# Nanobody interface with a Selenomonas VRR-NUC domain-containing protein

## The starting design and its pose

The starting design was a nanobody that sat with its CDR2 and CDR3 loops against a VRR-NUC domain-containing protein from Selenomonas. All structures and binding outcomes here were computed rather than measured.

Target sequence: MTEKQVERKFVKAVKEAGGLAMKFVSPGRIGVPDRIVLMPDGRIAFAEIKRPGGKLRRAQEAAHREIRTMGFPVCVIRSDTDIRTFCEFFFDA

Starting nanobody: QGQLVESGGGLVQPGGSLRLSCADAGSTFGTDGLAWYRQAPGKERELVARIRWNGRINYADFVKGRFTISRDNAKSTLYLQMNSLKPEDTAMYYCARWRLSGDSLNRYWGQGTRVTVSA

Modelled complex:
Amino acid sequence: MTEKQVERKFVKAVKEAGGLAMKFVSPGRIGVPDRIVLMPDGRIAFAEIKRPGGKLRRAQEAAHREIRTMGFPVCVIRSDTDIRTFCEFFFDA
Amino acid sequence: QGQLVESGGGLVQPGGSLRLSCADAGSTFGTDGLAWYRQAPGKERELVARIRWNGRINYADFVKGRFTISRDNAKSTLYLQMNSLKPEDTAMYYCARWRLSGDSLNRYWGQGTRVTVSA
């Protein structure tokens, strides 16, 4: 399964659970997560999409840590199991 | 180290009550997601009740007010109070915990406790 396939499945699953997984871009800052996930209860989480076995780059690790330090969850999504677990944790799915 | 241990199952007559417990020896629940699932013979495992990471509680439609999920964070124990039990509630009942550690989100299962509802 490619990274693009994981991402498409993730975006679809989040939408089916009632959320929005929007592309996240922060110009001038590298390593930010691929997606910001909006939830109907007014909460947010971030998701980094990787193919199975994919590793985080050093810049991604740093950006994720900074976001977590601010109190926002960041999850790495590599598989169907990760997608299901994410939706179970954050949504009523 | 999360090790979920369920207890409180047993044999009960229709209309009876049971209280299931699930303990995690060695860690606090914190803001983890917690749930009870059940699996009857020949059926898929299905959600019974969930406490989400934000504290919101969800029940499966078949519960219809008969069961109550709760937790005691000081004792690291999750409960399921089951009232007005029916034969169709006969199943193995499992505790589940979702834990986000860093950017790794995982789900853990207990070994289960059996509930049998028969006349």
């Amino acid at each position: 399964m490619t990274e693009k396939q994981v991402e498409r499945k993730f975006v679809k699953a989040v939408k089916e659970a009632g959320g929005l997984a929007m592309k996240f871009v922060s110009p001038g800052r590298i390593g930010v997560p691929d997606r910001i996930v909006l939830m109907p209860d007014g909460r947010i989480a971030f998701a980094e999409i990787k193919r199975p076995g994919g590793k985080l780059r050093r810049a991604q690790e740093a950006a994720h840590r900074e976001i977590r330090t601010m109190g926002f969850p960041v999850c790495v999504i590599r598989s169907d199991t990760d997608i299901r677990t994410f939706c179970e944790f954050f949504f009523d799915a | 180290q999360g090790q979920l241990v369920e207890s409180g199952g047993g044999l009960v007559q229709p209309g009876g009550s049971l209280r299931l417990s699930c303990a995690d020896a060695g860690s606090t629940f914190g803001t983890d997601g917690l749930a009870w699932y059940r699996q009857a013979p020949g059926k898929e495992r299905e959600l019974v009740a969930r406490i989400r990471w934000n504290g919101r509680i969800n029940y499966a439609d078949f519960v219809k007010g008969r069961f109550t999920i709760s937790r005691d964070n000081a004792k690291s124990t999750l409960y399921l109070q089951m009232n007005s039990l029916k034969p169709e509630d006969t199943a193995m009942y499992y505790c589940a915990r979702w834990r986000l550690s860093g950017d790794s989100l995982n789900r853990y299962w207990g070994q289960g406790t059996r509930v049998t509802v028969s006349a």

Residues are numbered sequentially along each chain, without an antibody scheme. The binder's Trp53, Trp98 and Leu105 gathered around Phe89 on the target's C-terminal helix. Alongside, binder Leu100 rested on target Pro73 and Cys75, and binder Asp103 paired its backbone with that of target Val76. Salt bridges joined binder Arg52 and Arg56 to target Asp92, and binder Arg107 to target Glu88. Each step made one mutation in the running best nanobody and was judged against it.

## The Phe89 surface and the CDR3 contacts

Step 1, W53Y, was predicted to boost binding. Tyrosine lay against target Arg43, Phe89 and Phe90, just as tryptophan had. The smaller ring may have fitted more comfortably, but the unchanged contacts did not explain the gain. This variant became the running best.

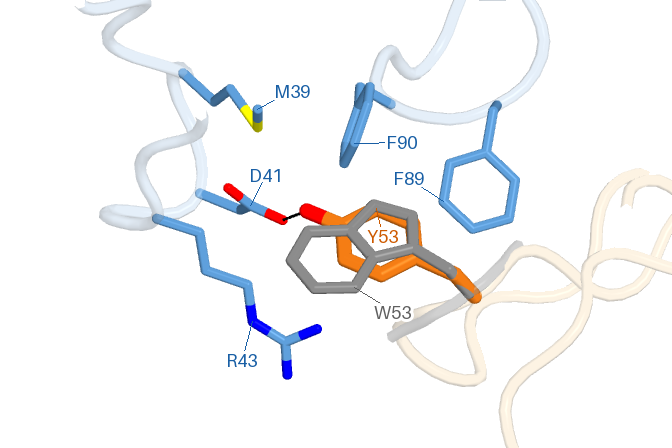
W53Y near target Met39, Asp41, Arg43, Phe89 and Phe90, with the old side chain in gray, the new one in orange and target residues in blue. Here and below, any dashes link polar atoms that lie close in one sampled model; some don't hold up in repeat predictions, and the text doesn't count them.

In step 2, G33F brought a large predicted loss. Gly33 in the binder's CDR1 had only grazed target Phe89, and with phenylalanine there the nanobody could not be placed reliably. There was probably too little room for a ring, and glycine stayed.

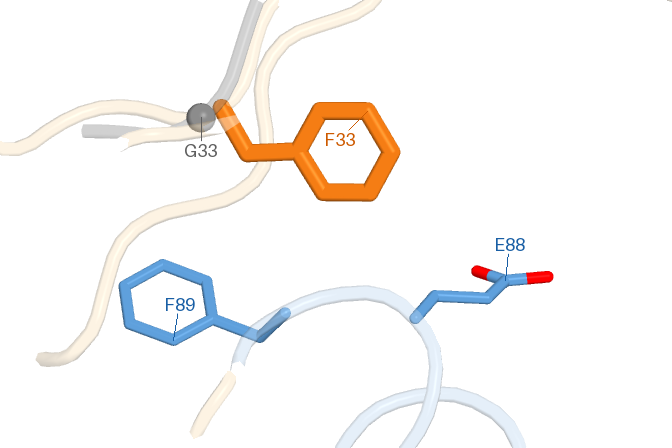
G33F beside target Glu88 and Phe89.

D103F, in step 3, was expected to reduce affinity sharply. The binder's aspartate had lain along target Cys75 and Val76, making its backbone hydrogen bond to Val76. The mutant had no dependable pose, which suggested that a bulky nonpolar group disturbed this pairing with the strand.

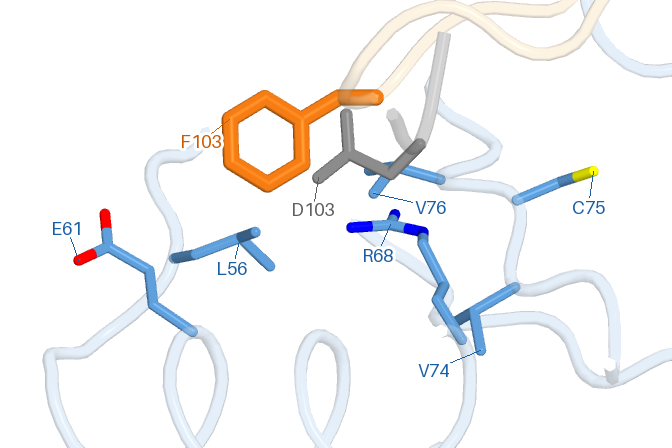
D103F with target Leu56, Glu61, Arg68 and Val74 to Val76.

Step 4 made R107K, and predicted affinity was higher. Arginine had formed a salt bridge with target Glu88 but also sat near the positive charge of target Arg84. Lysine kept the bridge and rested against Glu88 without that close approach, probably easing repulsion. It was carried forward with W53Y.

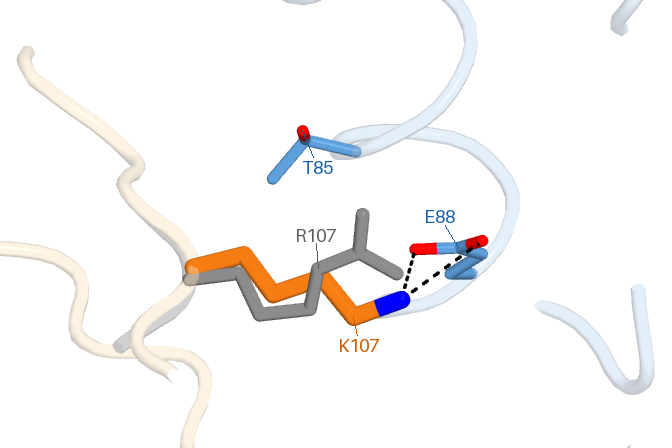
R107K next to target Thr85 and Glu88.

D103Y was predicted to be very harmful in step 5. The aspartate's packing and backbone bond with target Val76 disappeared. Tyrosine instead lay on target Leu56, Glu61 and Arg68 and hydrogen bonded to the Glu61 backbone. These contacts apparently could not replace the strand pairing, and the binder kept Asp103.

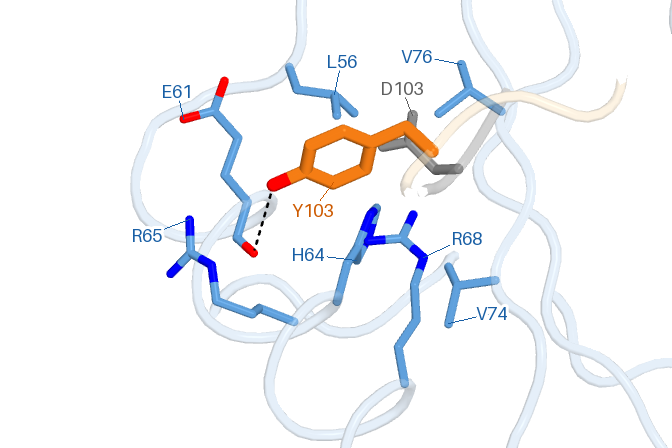
D103Y among target Leu56, Glu61, His64, Arg68 and Val76.

Step 6, Y53H, left predicted affinity about the same. Histidine kept the packing on target Phe89 and Phe90, lost that on Arg43, and hydrogen bonded to the Phe89 backbone. Binder Arg52 and Asn54 let go of target Asp41, while Arg52 gained a bond to the target's Phe91 backbone and binder Arg56 bridged to target Asp92. The exchanges may have cancelled out, and tyrosine was retained.

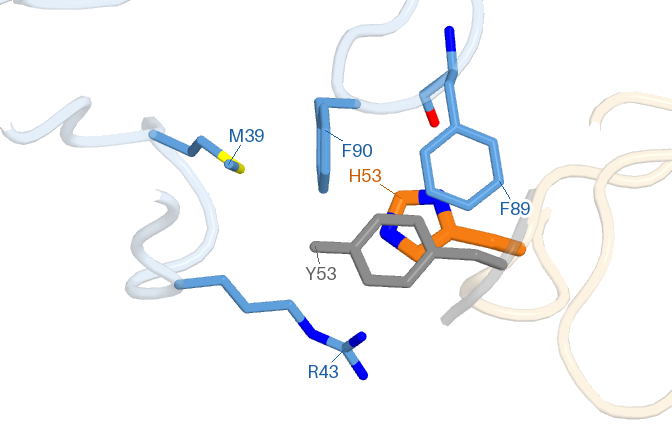
Y53H with target Met39, Arg43, Phe89 and Phe90.

In step 7, L105Y was predicted to diminish binding greatly. Leucine had nestled among target Cys75, Thr85, Phe86 and Phe89, between strand and helix. No convincing complex emerged with tyrosine, whose longer, rigid side chain and polar tip probably did not suit this largely nonpolar space. Leucine stayed.

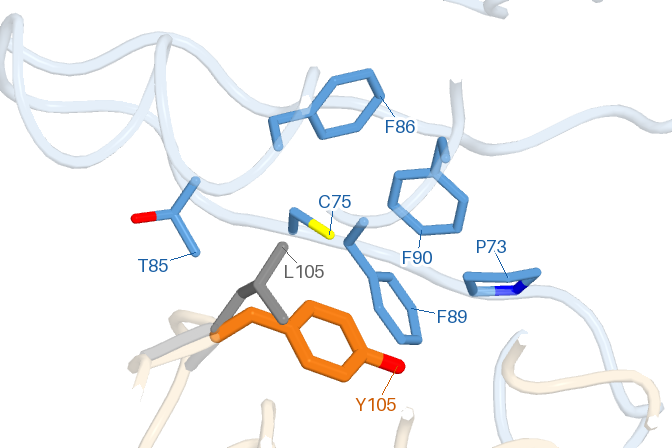
L105Y amid target Pro73, Cys75, Thr85, Phe86, Phe89 and Phe90.

## CDR2 and the target's loop aspartates

With R52H, in step 8, predicted affinity was much lower. Arginine had bridged target Asp41 and Asp92 and leaned on Phe91, whereas histidine only hydrogen bonded to target Arg43. Binder Tyr53 moved from target Arg43 toward Ile44 and Pro73, and the hydrogen bonds from binder Asn54 to target Asp41 and from binder Trp98 to target Glu88 broke. The ring seemed to unsettle the wider interface, and it was not kept.

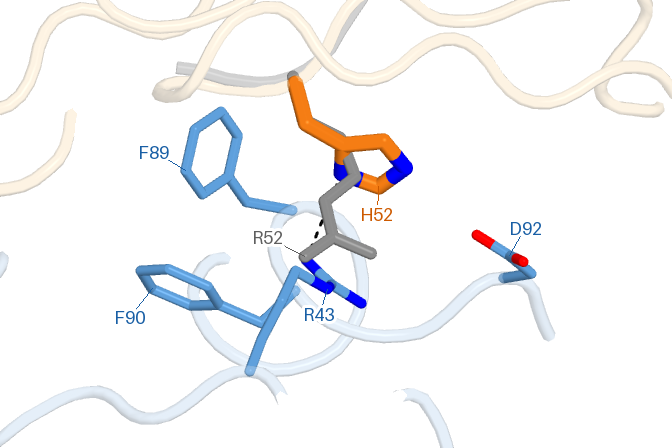
R52H near target Arg43, Phe89, Phe90 and Asp92, with the old binder overlaid on the new pose.

R52S, in step 9, gave a predicted gain. Serine also gave up the arginine's salt bridges, but it hydrogen bonded to target Asp92. Binder Arg50 now bridged to Asp92, and binder Arg56 to both target Asp41 and Asp92. A small polar residue plausibly let these neighbours reach the acids in a way that histidine had not. The running best became R52S/W53Y/R107K.

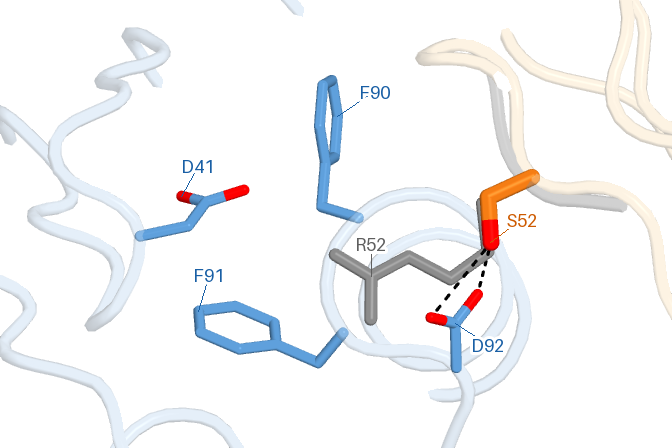
R52S beside target Asp41, Phe90, Phe91 and Asp92.

## The polar rim and the C-terminal helix

Step 10, G102T, was expected to reduce affinity substantially. The binder's glycine had made only glancing contact with target Arg68 and Val74. The mutant gained a backbone hydrogen bond to Arg68 and a bond from binder Tyr53 to target Arg43. However, binder Leu100 and Asp103 came off target Cys75, and binder Arg50 lost its bridge to target Asp92. The branched side chain may have distorted CDR3, and the mutation was dropped.

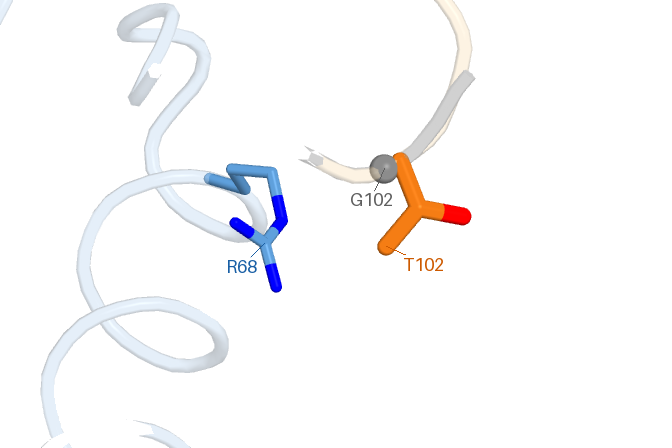
G102T next to target Arg68.

In step 11, W98F produced a large predicted loss. Phenylalanine still covered target Glu88 and Phe89 and added Thr85, but could not supply tryptophan's hydrogen bond to Glu88. Although CDR2 gained some packing, binder Arg56 lost its bridge to target Asp92 and binder Leu105 left target Phe86. The missing hydrogen bond donor was a likely cause, and the running best was unchanged.

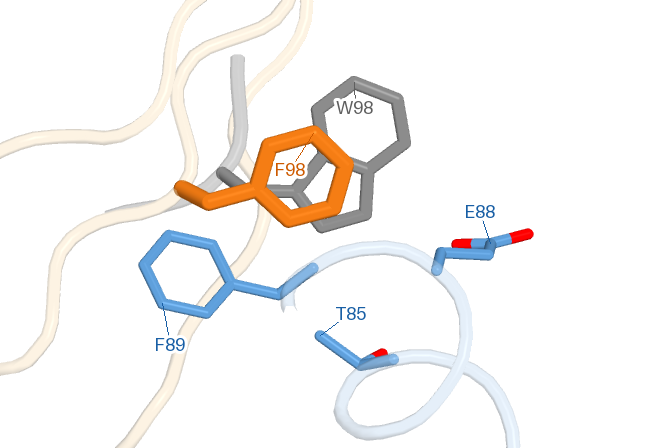
W98F against target Thr85, Glu88 and Phe89.

G102A was predicted to be harmless in step 12, though it brought no advantage and was not adopted. Like glycine, alanine merely brushed target Arg68 and Val74. The loop apparently had room for a methyl group where threonine had been too much.

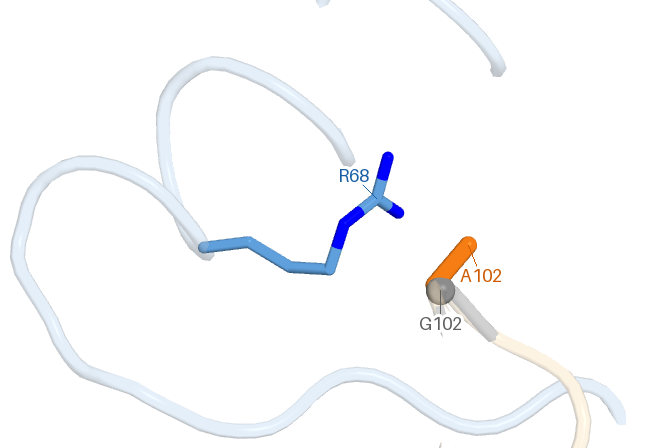
G102A beside target Arg68.

Step 13 made N58E, which was predicted to diminish binding severely. The binder's neutral asparagine had scarcely reached target Asp92. Glutamate put a negative charge close to both target Asp41 and Asp92, and binder Leu105 lost contact with target Phe86. Repulsion among the acids was the simplest reading, and asparagine remained.

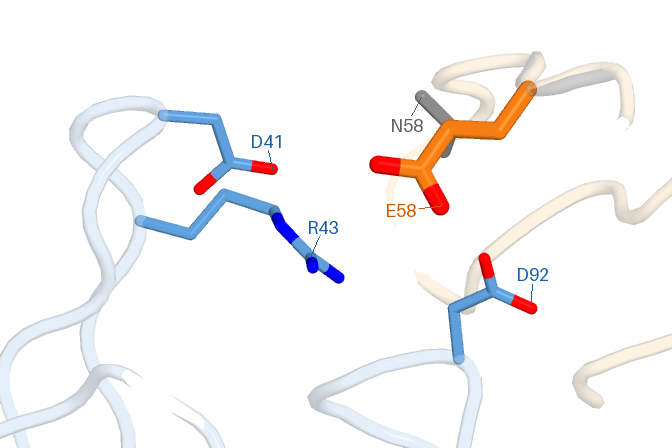
N58E near target Asp41, Arg43 and Asp92, with the old binder overlaid on the new pose.

K107R, in step 14, made predicted affinity far lower. Both residues formed the salt bridge with target Glu88, but restoring arginine again brought positive charge close to target Arg84. This supported the interpretation of step 4, and lysine was kept.

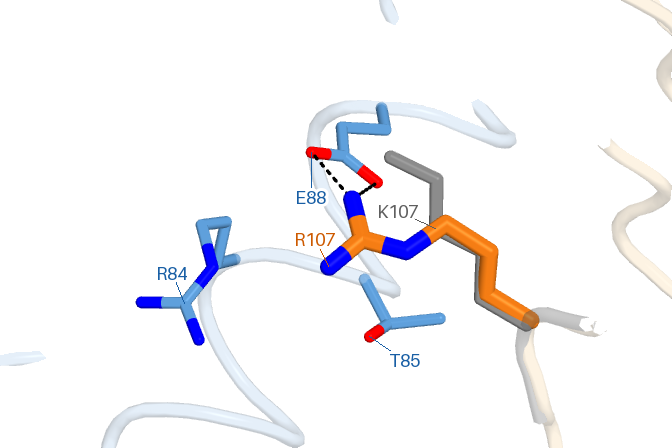
K107R with target Arg84, Thr85 and Glu88.

In step 15, W98Y was expected to enhance affinity. Tyrosine preserved tryptophan's hydrogen bond to target Glu88 and its packing on Glu88 and Phe89, and also reached Thr85. Binder Tyr53 gained contact with target Pro73 and a backbone pairing with Phe89. Binder Arg50 traded its bond to the Glu88 backbone for packing, and binder Asp103 left target Cys75. Since phenylalanine had covered the same three residues and fared badly, the hydroxyl probably made the difference. W98Y joined the running best.

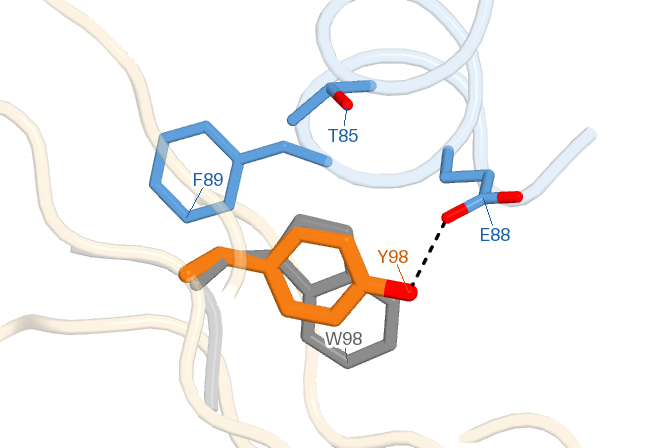
W98Y against target Thr85, Glu88 and Phe89.

Step 16, Y53F, was predicted to be neutral. Both rings contacted target Met39, Arg43, Pro73, Phe89 and Phe90, and the backbone pairing with Phe89 held. Phenylalanine added a backbone hydrogen bond to Arg43 without evident benefit. The hydroxyl seemed dispensable at this position, but tyrosine stayed.

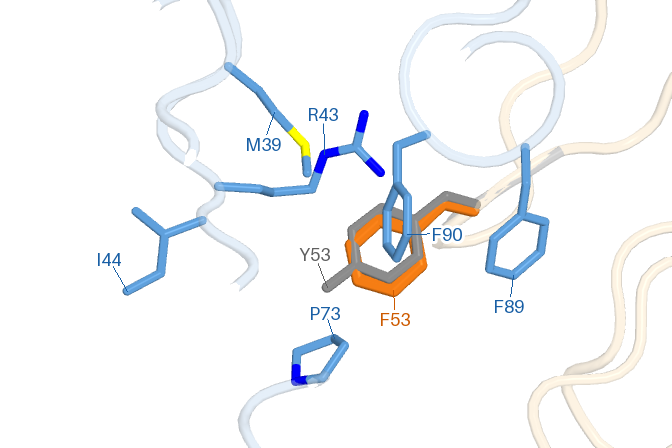
Y53F among target Met39, Arg43, Ile44, Pro73, Phe89 and Phe90.

## The whole interface

The best design overall was R52S/W53Y/W98Y/R107K. Its predicted affinity was far higher than that of the start, and its interface was modelled with confidence.

Final nanobody: QGQLVESGGGLVQPGGSLRLSCADAGSTFGTDGLAWYRQAPGKERELVARISYNGRINYADFVKGRFTISRDNAKSTLYLQMNSLKPEDTAMYYCARYRLSGDSLNKYWGQGTRVTVSA

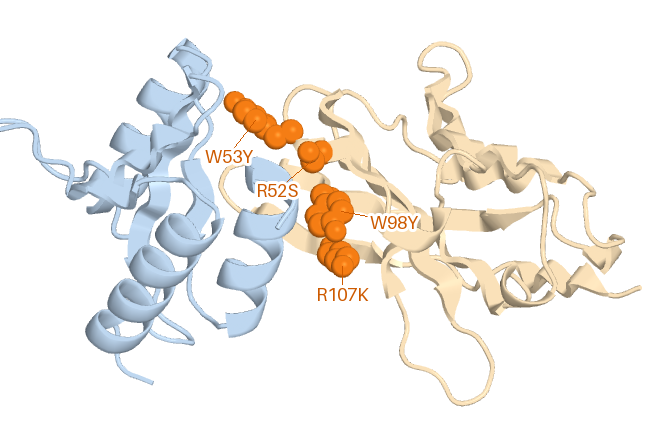
The final complex, with the target in pale blue, the binder in pale orange and the side chains that differ from the start as orange spheres.

The predictions favored a binder that surrounded target Phe89 with well-sized nonpolar groups. Binder position 53 suited a single aromatic ring, with tyrosine, phenylalanine and histidine about equal. Position 98 did best with tyrosine, a ring that could also donate a hydrogen bond to target Glu88. Binder Leu100 and Leu105 covered the surface around target Cys75, while binder Asp103 paired with the target's Val76 backbone and, in the final model, also engaged target His64 and Arg68.

Around this core, the predictions preferred lysine at binder position 107, reaching target Glu88 while avoiding Arg84, and serine at position 52, with binder Arg50 bridging to target Asp92. On the binder, they argued against histidine at 52, a negative charge at 58, a ring without a donor at 98, branching at 102, and bulky aromatics at 33, 103 and 105.